Mutations in a minibinder against Rheinheimera TusC

This site on the sulfurtransferase complex subunit TusC from Rheinheimera posed a problem of mixed chemistry. One helical stretch offered alanines and leucines, another offered valine, leucines and a tyrosine, and charged side chains lay among them. A binder had to cover the nonpolar surface while leaving the polar groups either a partner or access to water.

Target sequence: MRRAVIIQQHSAWSSSAAREAQDLALALAAAEHQVTLLYRGASVTQLLPLAQPLILKDFTVTQKLFALYDIEQVAVCQQAMAEFQLSANRLRLTVDVLDEPAQRALLDLADFVVVI

Starting minibinder, 93 residues: SIQMRAEALLIPMLRFALFEDDEEFYEKLKKQRKEMRGLWRKLMKAEEEYREEGSEESREEYLKRYRKFAKALRKLEKRYEKYQKRARRLANQ

This is the structural model for those sequences.
Amino acid sequence: MRRAVIIQQHSAWSSSAAREAQDLALALAAAEHQVTLLYRGASVTQLLPLAQPLILKDFTVTQKLFALYDIEQVAVCQQAMAEFQLSANRLRLTVDVLDEPAQRALLDLADFVVVI
Amino acid sequence: SIQMRAEALLIPMLRFALFEDDEEFYEKLKKQRKEMRGLWRKLMKAEEEYREEGSEESREEYLKRYRKFAKALRKLEKRYEKYQKRARRLANQ
């Protein structure tokens, strides 16, 4: 089993990168990798439970598949949470809030890292 | 791998079931996925035993597990064909 970390940097609105990261996460998990998602910067807004326009419905239903595919290690950058004035209990997924040293420790343990 | 083929069929159907709010179909797919993962694990165990022992008995167990998985995969493929027809019909409306 290989450990993969996917770093996400973009909101769901700014580009196709967020959708691509979700598809990659499922593909790697289906291939029996241990997948961790790390949300940095504006990507933390992907986890908000705000009203979802119909055009984003396929994006949010994909997030429901994470648990089925054993993608349960979801981390968010502490600095990004502070910048958007968010607390972990407001997010649609259960997350670990990591400061910069904890993020470095996570990445050091990964077999490979993909930044999207 | 053969398990990757099964997941490649399951993921689009699971997304579709959730997108359409079809809870019954979603639950059927989860059950089918669970069954196929169990069959896969047994097949991989039988393959390892055959590789290590090379006996007639281990070969027959491997072939038995292989046929069970292949049968389950064919059932999944038929469900996928039905899903594709359903999805095309809805897209044309």

At the start, the binder's first helix made most of the contacts, from target Ala30 and Ala31 at one end to target Lys57 at the other. Its second helix lay against target Leu65, Leu68 and Tyr69. All structures and binding outcomes described here were computed, and none was measured. Each design was made from, and compared with, the best one so far, called the template. Mutations always refer to the binder.

Design 1. A87V enlarged an alanine in the binder's third helix that had no consistent contact with the target. The mutation was predicted to be neutral. The valine made no lasting contact either, which probably explains why its extra bulk mattered little. The starting design remained the template.

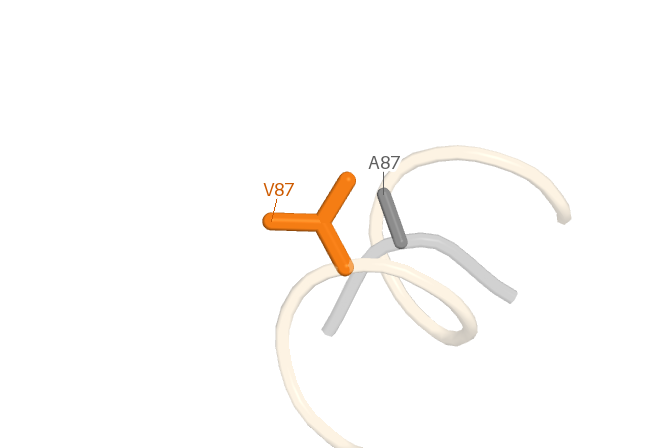
A87V, with the old side chain gray and the new one orange; target residues, blue in the close-ups, were too distant to draw here. Only one of the repeated predictions is pictured each time, with dashes for its possible hydrogen bonds; a bond that most other predictions lack is treated as absent in the text.

Design 2. E7R reversed the charge of a first-helix glutamate that lay against target Ala30 and hydrogen-bonded to target Tyr69. R37Q changed a second-helix arginine with no regular partner on the target. Together they were predicted to be deleterious, and the binder could not be placed reliably. A long, positive side chain may have fitted poorly at position 7, but the two effects could not be separated.

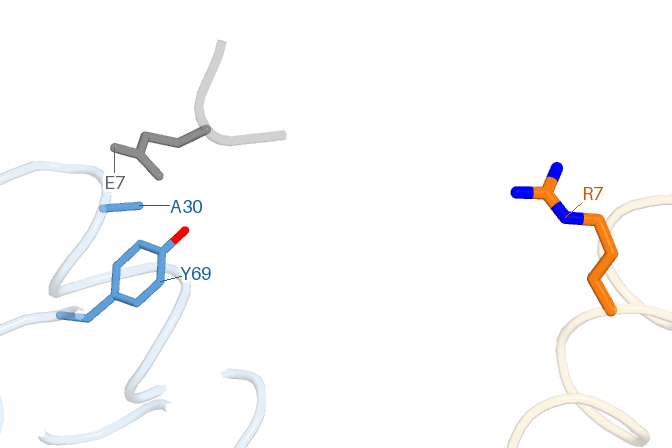
E7R beside target Ala30 and Tyr69, with the variant superimposed on the earlier pose.

Design 3. R33L replaced a second-helix arginine that touched target Leu68 and Tyr69 and hydrogen-bonded to the backbone of that leucine. This mutation was predicted to be beneficial. The new side chain met both residues without the hydrogen bond, while other contacts shifted, bringing binder Met4 and Ile11 onto target Ala27. Leucine plausibly covered this nonpolar patch without the cost of partly burying a charge. The design became the template.

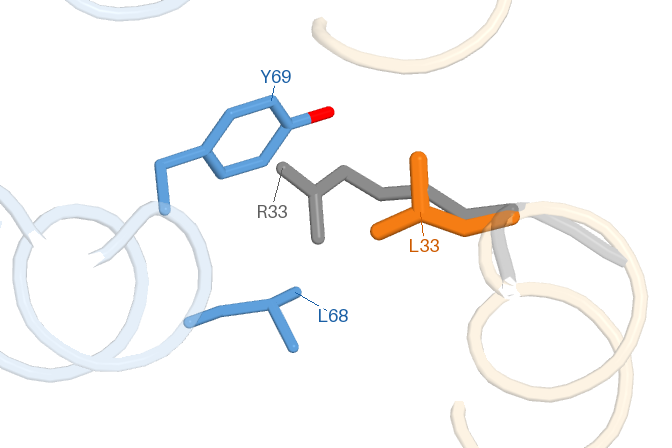
R33L beside target Leu68 and Tyr69, with the old binder superimposed on the new pose.

Design 4. F19L removed an aromatic ring near the end of the first helix, where the phenylalanine contacted target Lys57 and Val61 and had a backbone hydrogen bond with the lysine. The predicted effect was deleterious. Leucine retained only target Val61, and binder Met4 came away from target Ala27. Reduced contact at both ends of the helix may have mattered in this particular template, which stayed in place.

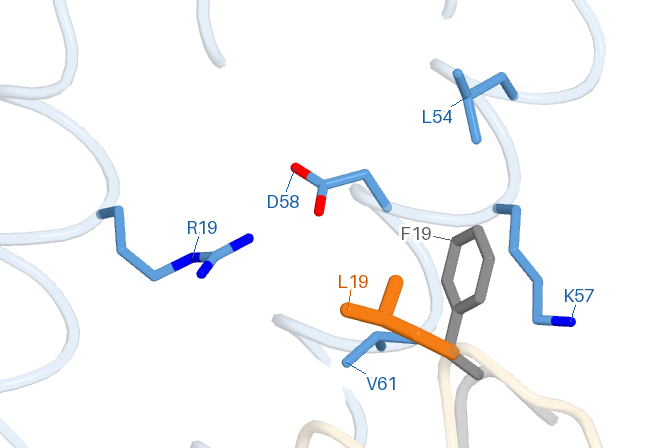
F19L with target Arg19, Leu54, Lys57, Asp58 and Val61.

Design 5. M4L and F19L altered opposite ends of the first helix, where the methionine rested on target Ala27 and the phenylalanine on target Lys57 and Val61. The pair was predicted to be deleterious. Binder Leu4 only grazed its alanine, and binder Leu19 again held just the valine. A shorter, branched side chain at position 4 evidently did not compensate for F19L.

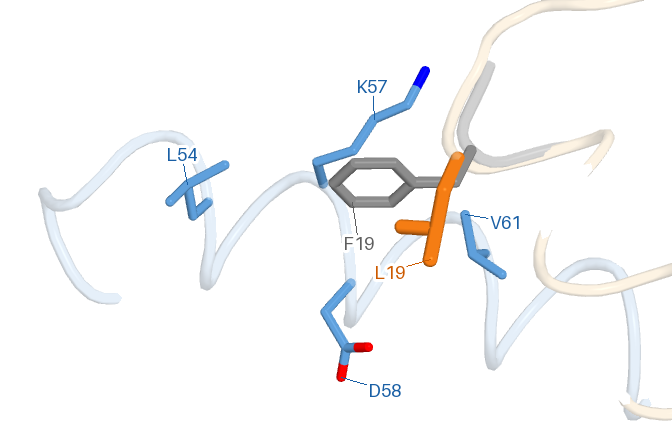
F19L with target Leu54, Lys57, Asp58 and Val61.

Design 6. R37M took the charge off a second-helix residue that, in this template, only brushed target Ala30, Leu68 and Tyr69. It was predicted to be strongly deleterious, and no dependable bound arrangement emerged. The arginine's faint contacts did not explain so large an effect. Longer-range attraction to the target's acidic residues was one possibility.

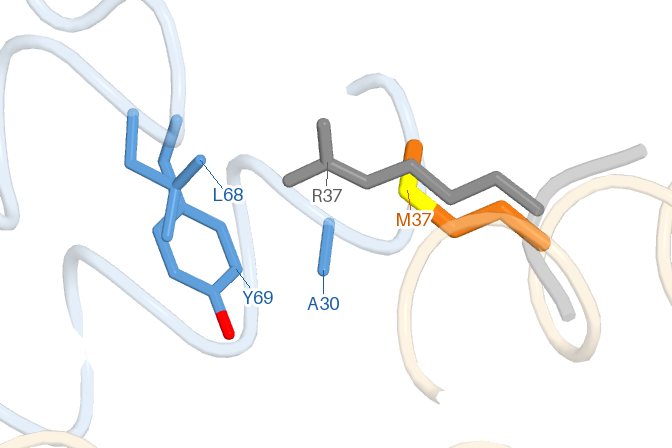
R37M near target Ala30, Leu68 and Tyr69.

Design 7. I11K put a lysine in the middle of the first helix, where isoleucine sat against target Leu26, Ala27 and Tyr69. The change was predicted to be highly deleterious. Lysine made only glancing contact with target Leu26 and Tyr69, and binder Met4 and Leu14 lost contacts too. The likely cause was a charged group entering a hydrophobic part of the interface, where it would shed water with little in return.

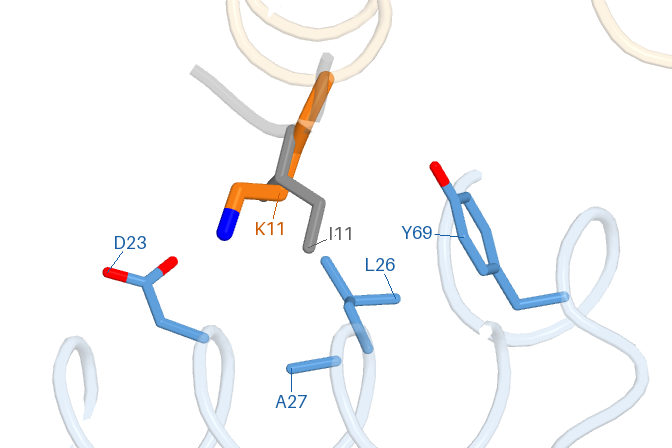
I11K among target Asp23, Leu26, Ala27 and Tyr69.

Design 8. L14M exchanged one hydrophobic side chain for another at a first-helix position facing target Leu68 and Tyr69. The exchange was predicted to be deleterious. Methionine reached the same partners, but binder Met4 and Ile11 both lost target Ala27. The branched, less flexible leucine may have seated the helix better, so that shape counted as well as hydrophobicity.

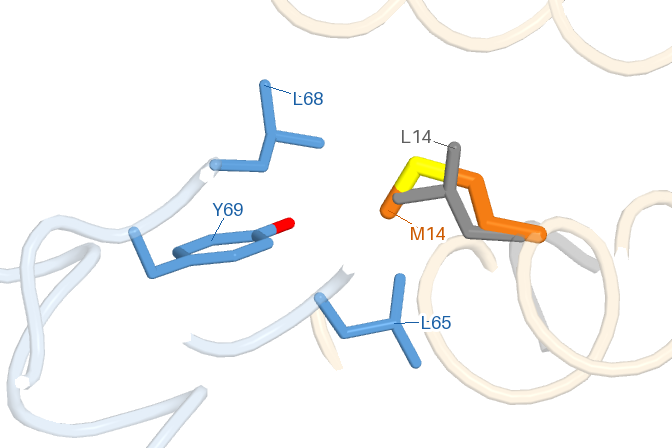
L14M against target Leu65, Leu68 and Tyr69.

Design 9. Q3N shortened a first-helix glutamine that hydrogen-bonded to the backbone of target Ala30 and touched target Ala31. K30N shortened a second-helix lysine lying on target Leu68. The combination was predicted to be strongly deleterious and left the binder's placement uncertain. Asparagine has less reach than either residue and is less favorable in helices, so either mutation or both could have been responsible.

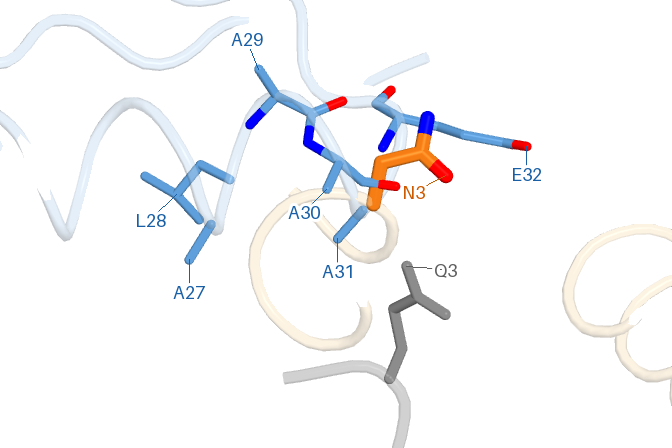
Q3N near target Ala27 through Glu32, with the variant superimposed on the earlier pose.

Design 10. Y26T replaced a second-helix tyrosine that made only light contact with target Leu68. A large deleterious effect was predicted. Threonine had no stable contact with the target, and the first helix's contacts rearranged, with binder Met4 and Ile11 leaving target Ala27. The ring may have braced the binder's own helices, since its direct contact seemed too slight to account for the result.

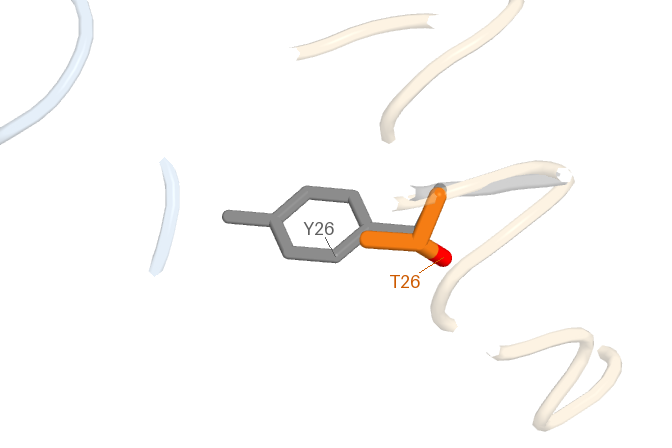
Y26T, with the old binder superimposed on the new pose and no target residue near enough to draw.

Design 11. E7Q neutralized the first-helix glutamate that touched target Ala27, Ala30 and Tyr69, while F19L replaced the phenylalanine on target Lys57 and Val61. The pair was predicted to be strongly beneficial. Binder Gln7 kept the glutamate's contacts, including its hydrogen bond to target Tyr69, and binder Leu19 held only target Val61. Binder Gln3, Met4 and Tyr26 gained packing against target Ala30, Leu28 and Leu68, respectively. Because F19L alone had been unfavorable in the same template, the gain pointed to E7Q, at least alongside that leucine. An amide probably cost less than a carboxylate to bury beside alanines. Both mutations joined R33L in the new template.

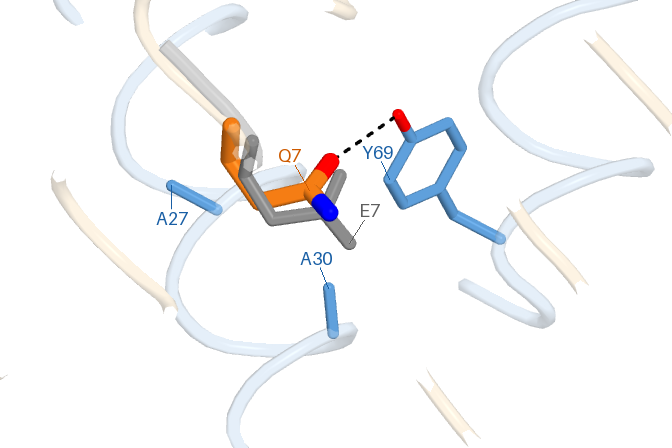
E7Q beside target Ala27, Ala30 and Tyr69.

Design 12. L19M lengthened the newly introduced leucine, whose only partner was target Val61. This was predicted to be neutral, and the template kept leucine. Methionine regained the packing and backbone hydrogen bond with target Lys57, while binder Arg15 lost a hydrogen bond to target Gln22. These changes may have cancelled, or the lysine contact may have been worth little in this template.

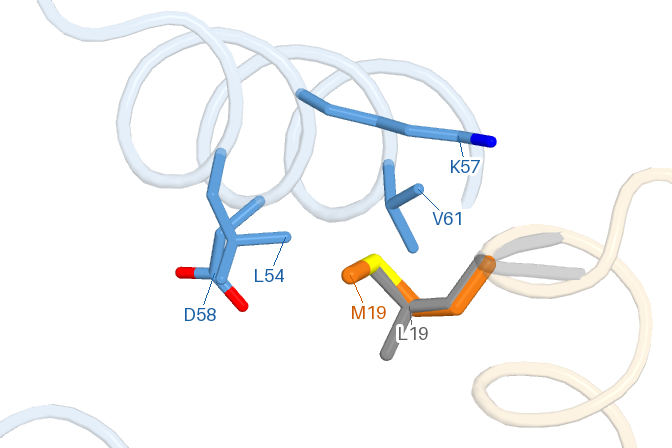
L19M with target Leu54, Lys57, Asp58 and Val61.

Design 13. Q3Y replaced the glutamine that lay on target Ala30 and Ala31, and W40R replaced a second-helix tryptophan on target Ala31. Both old residues hydrogen-bonded to the target's backbone. The design was predicted to be strongly deleterious. The tyrosine touched only target Ala30 and the arginine formed a salt bridge with target Glu32, but both backbone bonds were gone, as was one from binder Arg37 to target Ala29. The new ion pair apparently could not replace a close fit around the alanines, although neither mutation was tested alone.

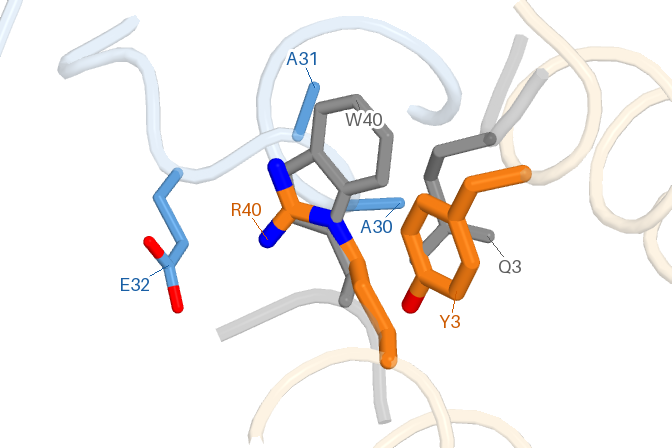
W40R and Q3Y around target Ala30, Ala31 and Glu32.

Design 14. M4Q changed the methionine on target Ala27 and Leu28, and L18V trimmed a first-helix leucine on target Val61, Lys64 and Leu65. Their joint effect was predicted to be deleterious. Glutamine found no consistent partner, valine traded target Leu65 for Thr62, and binder Asp21 lost its salt bridge to target Lys57. Poorer nonpolar coverage at either position could have contributed, as could valine's lower preference for helices.

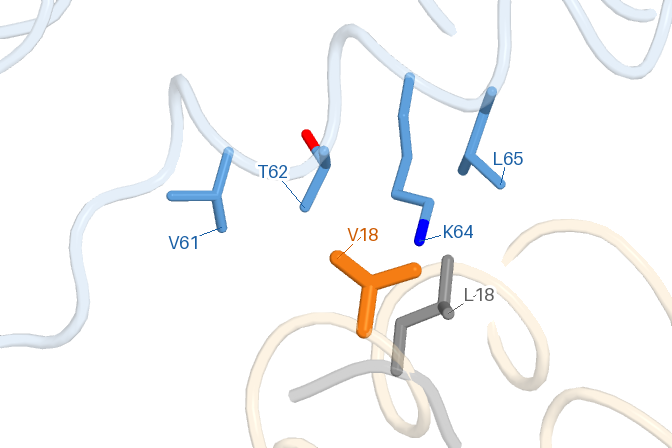
L18V among target Val61, Thr62, Lys64 and Leu65.

Design 15. M4Q was next paired with W40M, changing the methionine on target Ala27 and Leu28 and the tryptophan on target Ala31. These mutations were predicted to be highly deleterious. Neither new side chain stayed in contact with the target, and binder Ile11 and Tyr26 lost target Ala27 and Leu68, respectively. Uncovering the alanine-rich stretch from both binder helices probably loosened the wider interface.

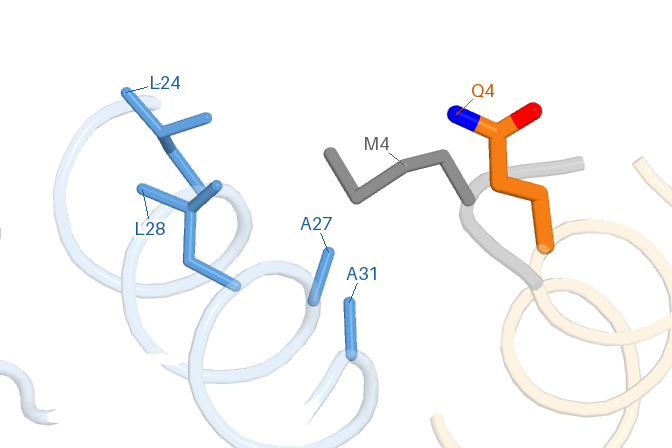
M4Q near target Leu24, Ala27, Leu28 and Ala31.

Design 16. L19Y placed an aromatic ring where the template's leucine touched target Val61. The predicted outcome was neutral. Tyrosine lay against target Lys57 instead of the valine. Taken with the methionine result, this suggested that the end of the first helix accepted several large side chains in this template, which was left unchanged.

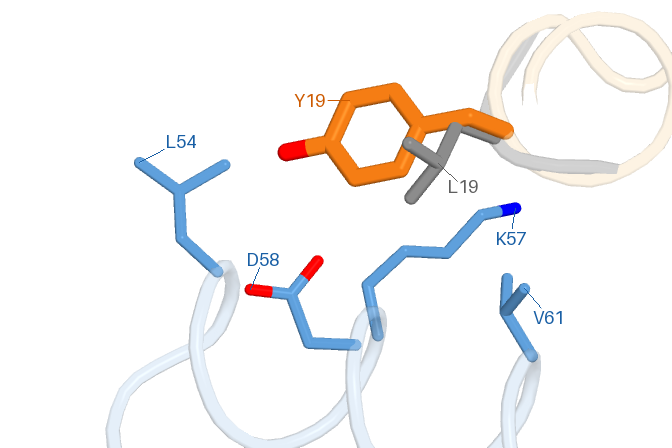
L19Y with target Leu54, Lys57, Asp58 and Val61.

Design 17. W40Y substituted a smaller ring for the tryptophan that covered target Ala31 and hydrogen-bonded to its backbone. It too was predicted to be neutral, and tryptophan was retained. Tyrosine contacted target Ala31 and Glu32 without the hydrogen bond, and binder Arg37 lost its salt bridge to that glutamate. Aromatic coverage of the alanine therefore seemed to matter more than either polar link.

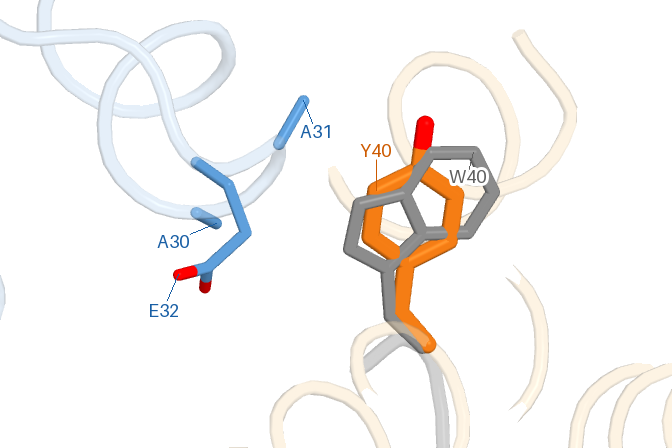
W40Y beside target Ala30, Ala31 and Glu32.

Design 18. Q7E returned a charge to the position facing target Ala27, Ala30 and Tyr69, and W40R replaced the tryptophan on target Ala31. The two were predicted to be strongly deleterious. Glutamate kept the hydrogen bond to target Tyr69 but packed only against target Ala30, arginine paired with target Glu32, and binder Met4 lost both its partners. The result fitted the idea that charges suited the alanine-rich surface poorly, without showing how much each mutation cost.

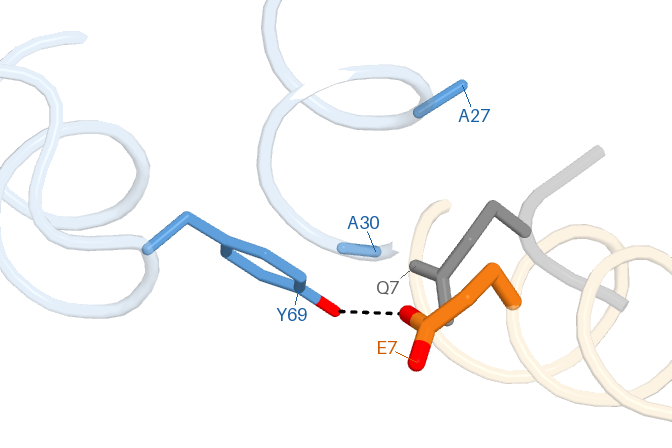
Q7E beside target Ala27, Ala30 and Tyr69.

The best design overall was design 11, which carried E7Q, F19L and R33L. It was predicted to bind far better than the starting design, and its interface was modelled with confidence.

Final sequence: SIQMRAQALLIPMLRFALLEDDEEFYEKLKKQLKEMRGLWRKLMKAEEEYREEGSEESREEYLKRYRKFAKALRKLEKRYEKYQKRARRLANQ

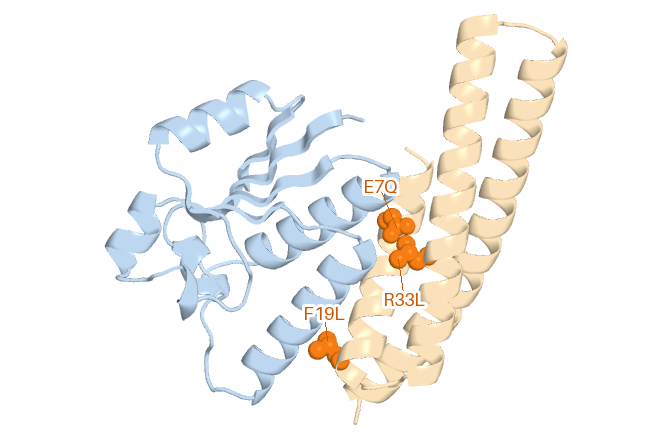
The final complex, with the target pale blue, the binder pale orange and the side chains introduced by E7Q, F19L and R33L as orange spheres.

The predictions favored an uncharged center of the interface. Binder Ile11, Leu14, Leu18 and Leu33 covered the surface formed by target Leu26, Ala27, Val61, Leu65, Leu68 and Tyr69, and binder Met4 extended that cover to target Leu28. Both gains involved removing a charge next to target Tyr69, with leucine at binder position 33 and a glutamine that could still hydrogen-bond at position 7.

Around this center, the favored design kept polar partners. Binder Gln3, Arg37 and Trp40 hydrogen-bonded to the target backbone from Ala29 to Ala31. Binder Arg15 paired with target Asp23, binder Asp21 with target Lys57, and binder Arg37 and Arg41 with target Glu32, the former also reaching target Asp70. Of these charged binder residues, only Arg37 was tested. Position 40 did best with an aromatic ring, either tryptophan or tyrosine, and position 19 accepted leucine, methionine or tyrosine once binder Gln7 was present.

The predictions argued against charge at binder positions 7, 11 and 33, and against methionine in place of binder Leu14. They also favored keeping binder Tyr26 and Arg37, even where their contacts looked marginal. The evidence against replacing binder Gln3, Met4 or Leu18, or giving up the ring at position 40, was less direct because it came only from paired mutations.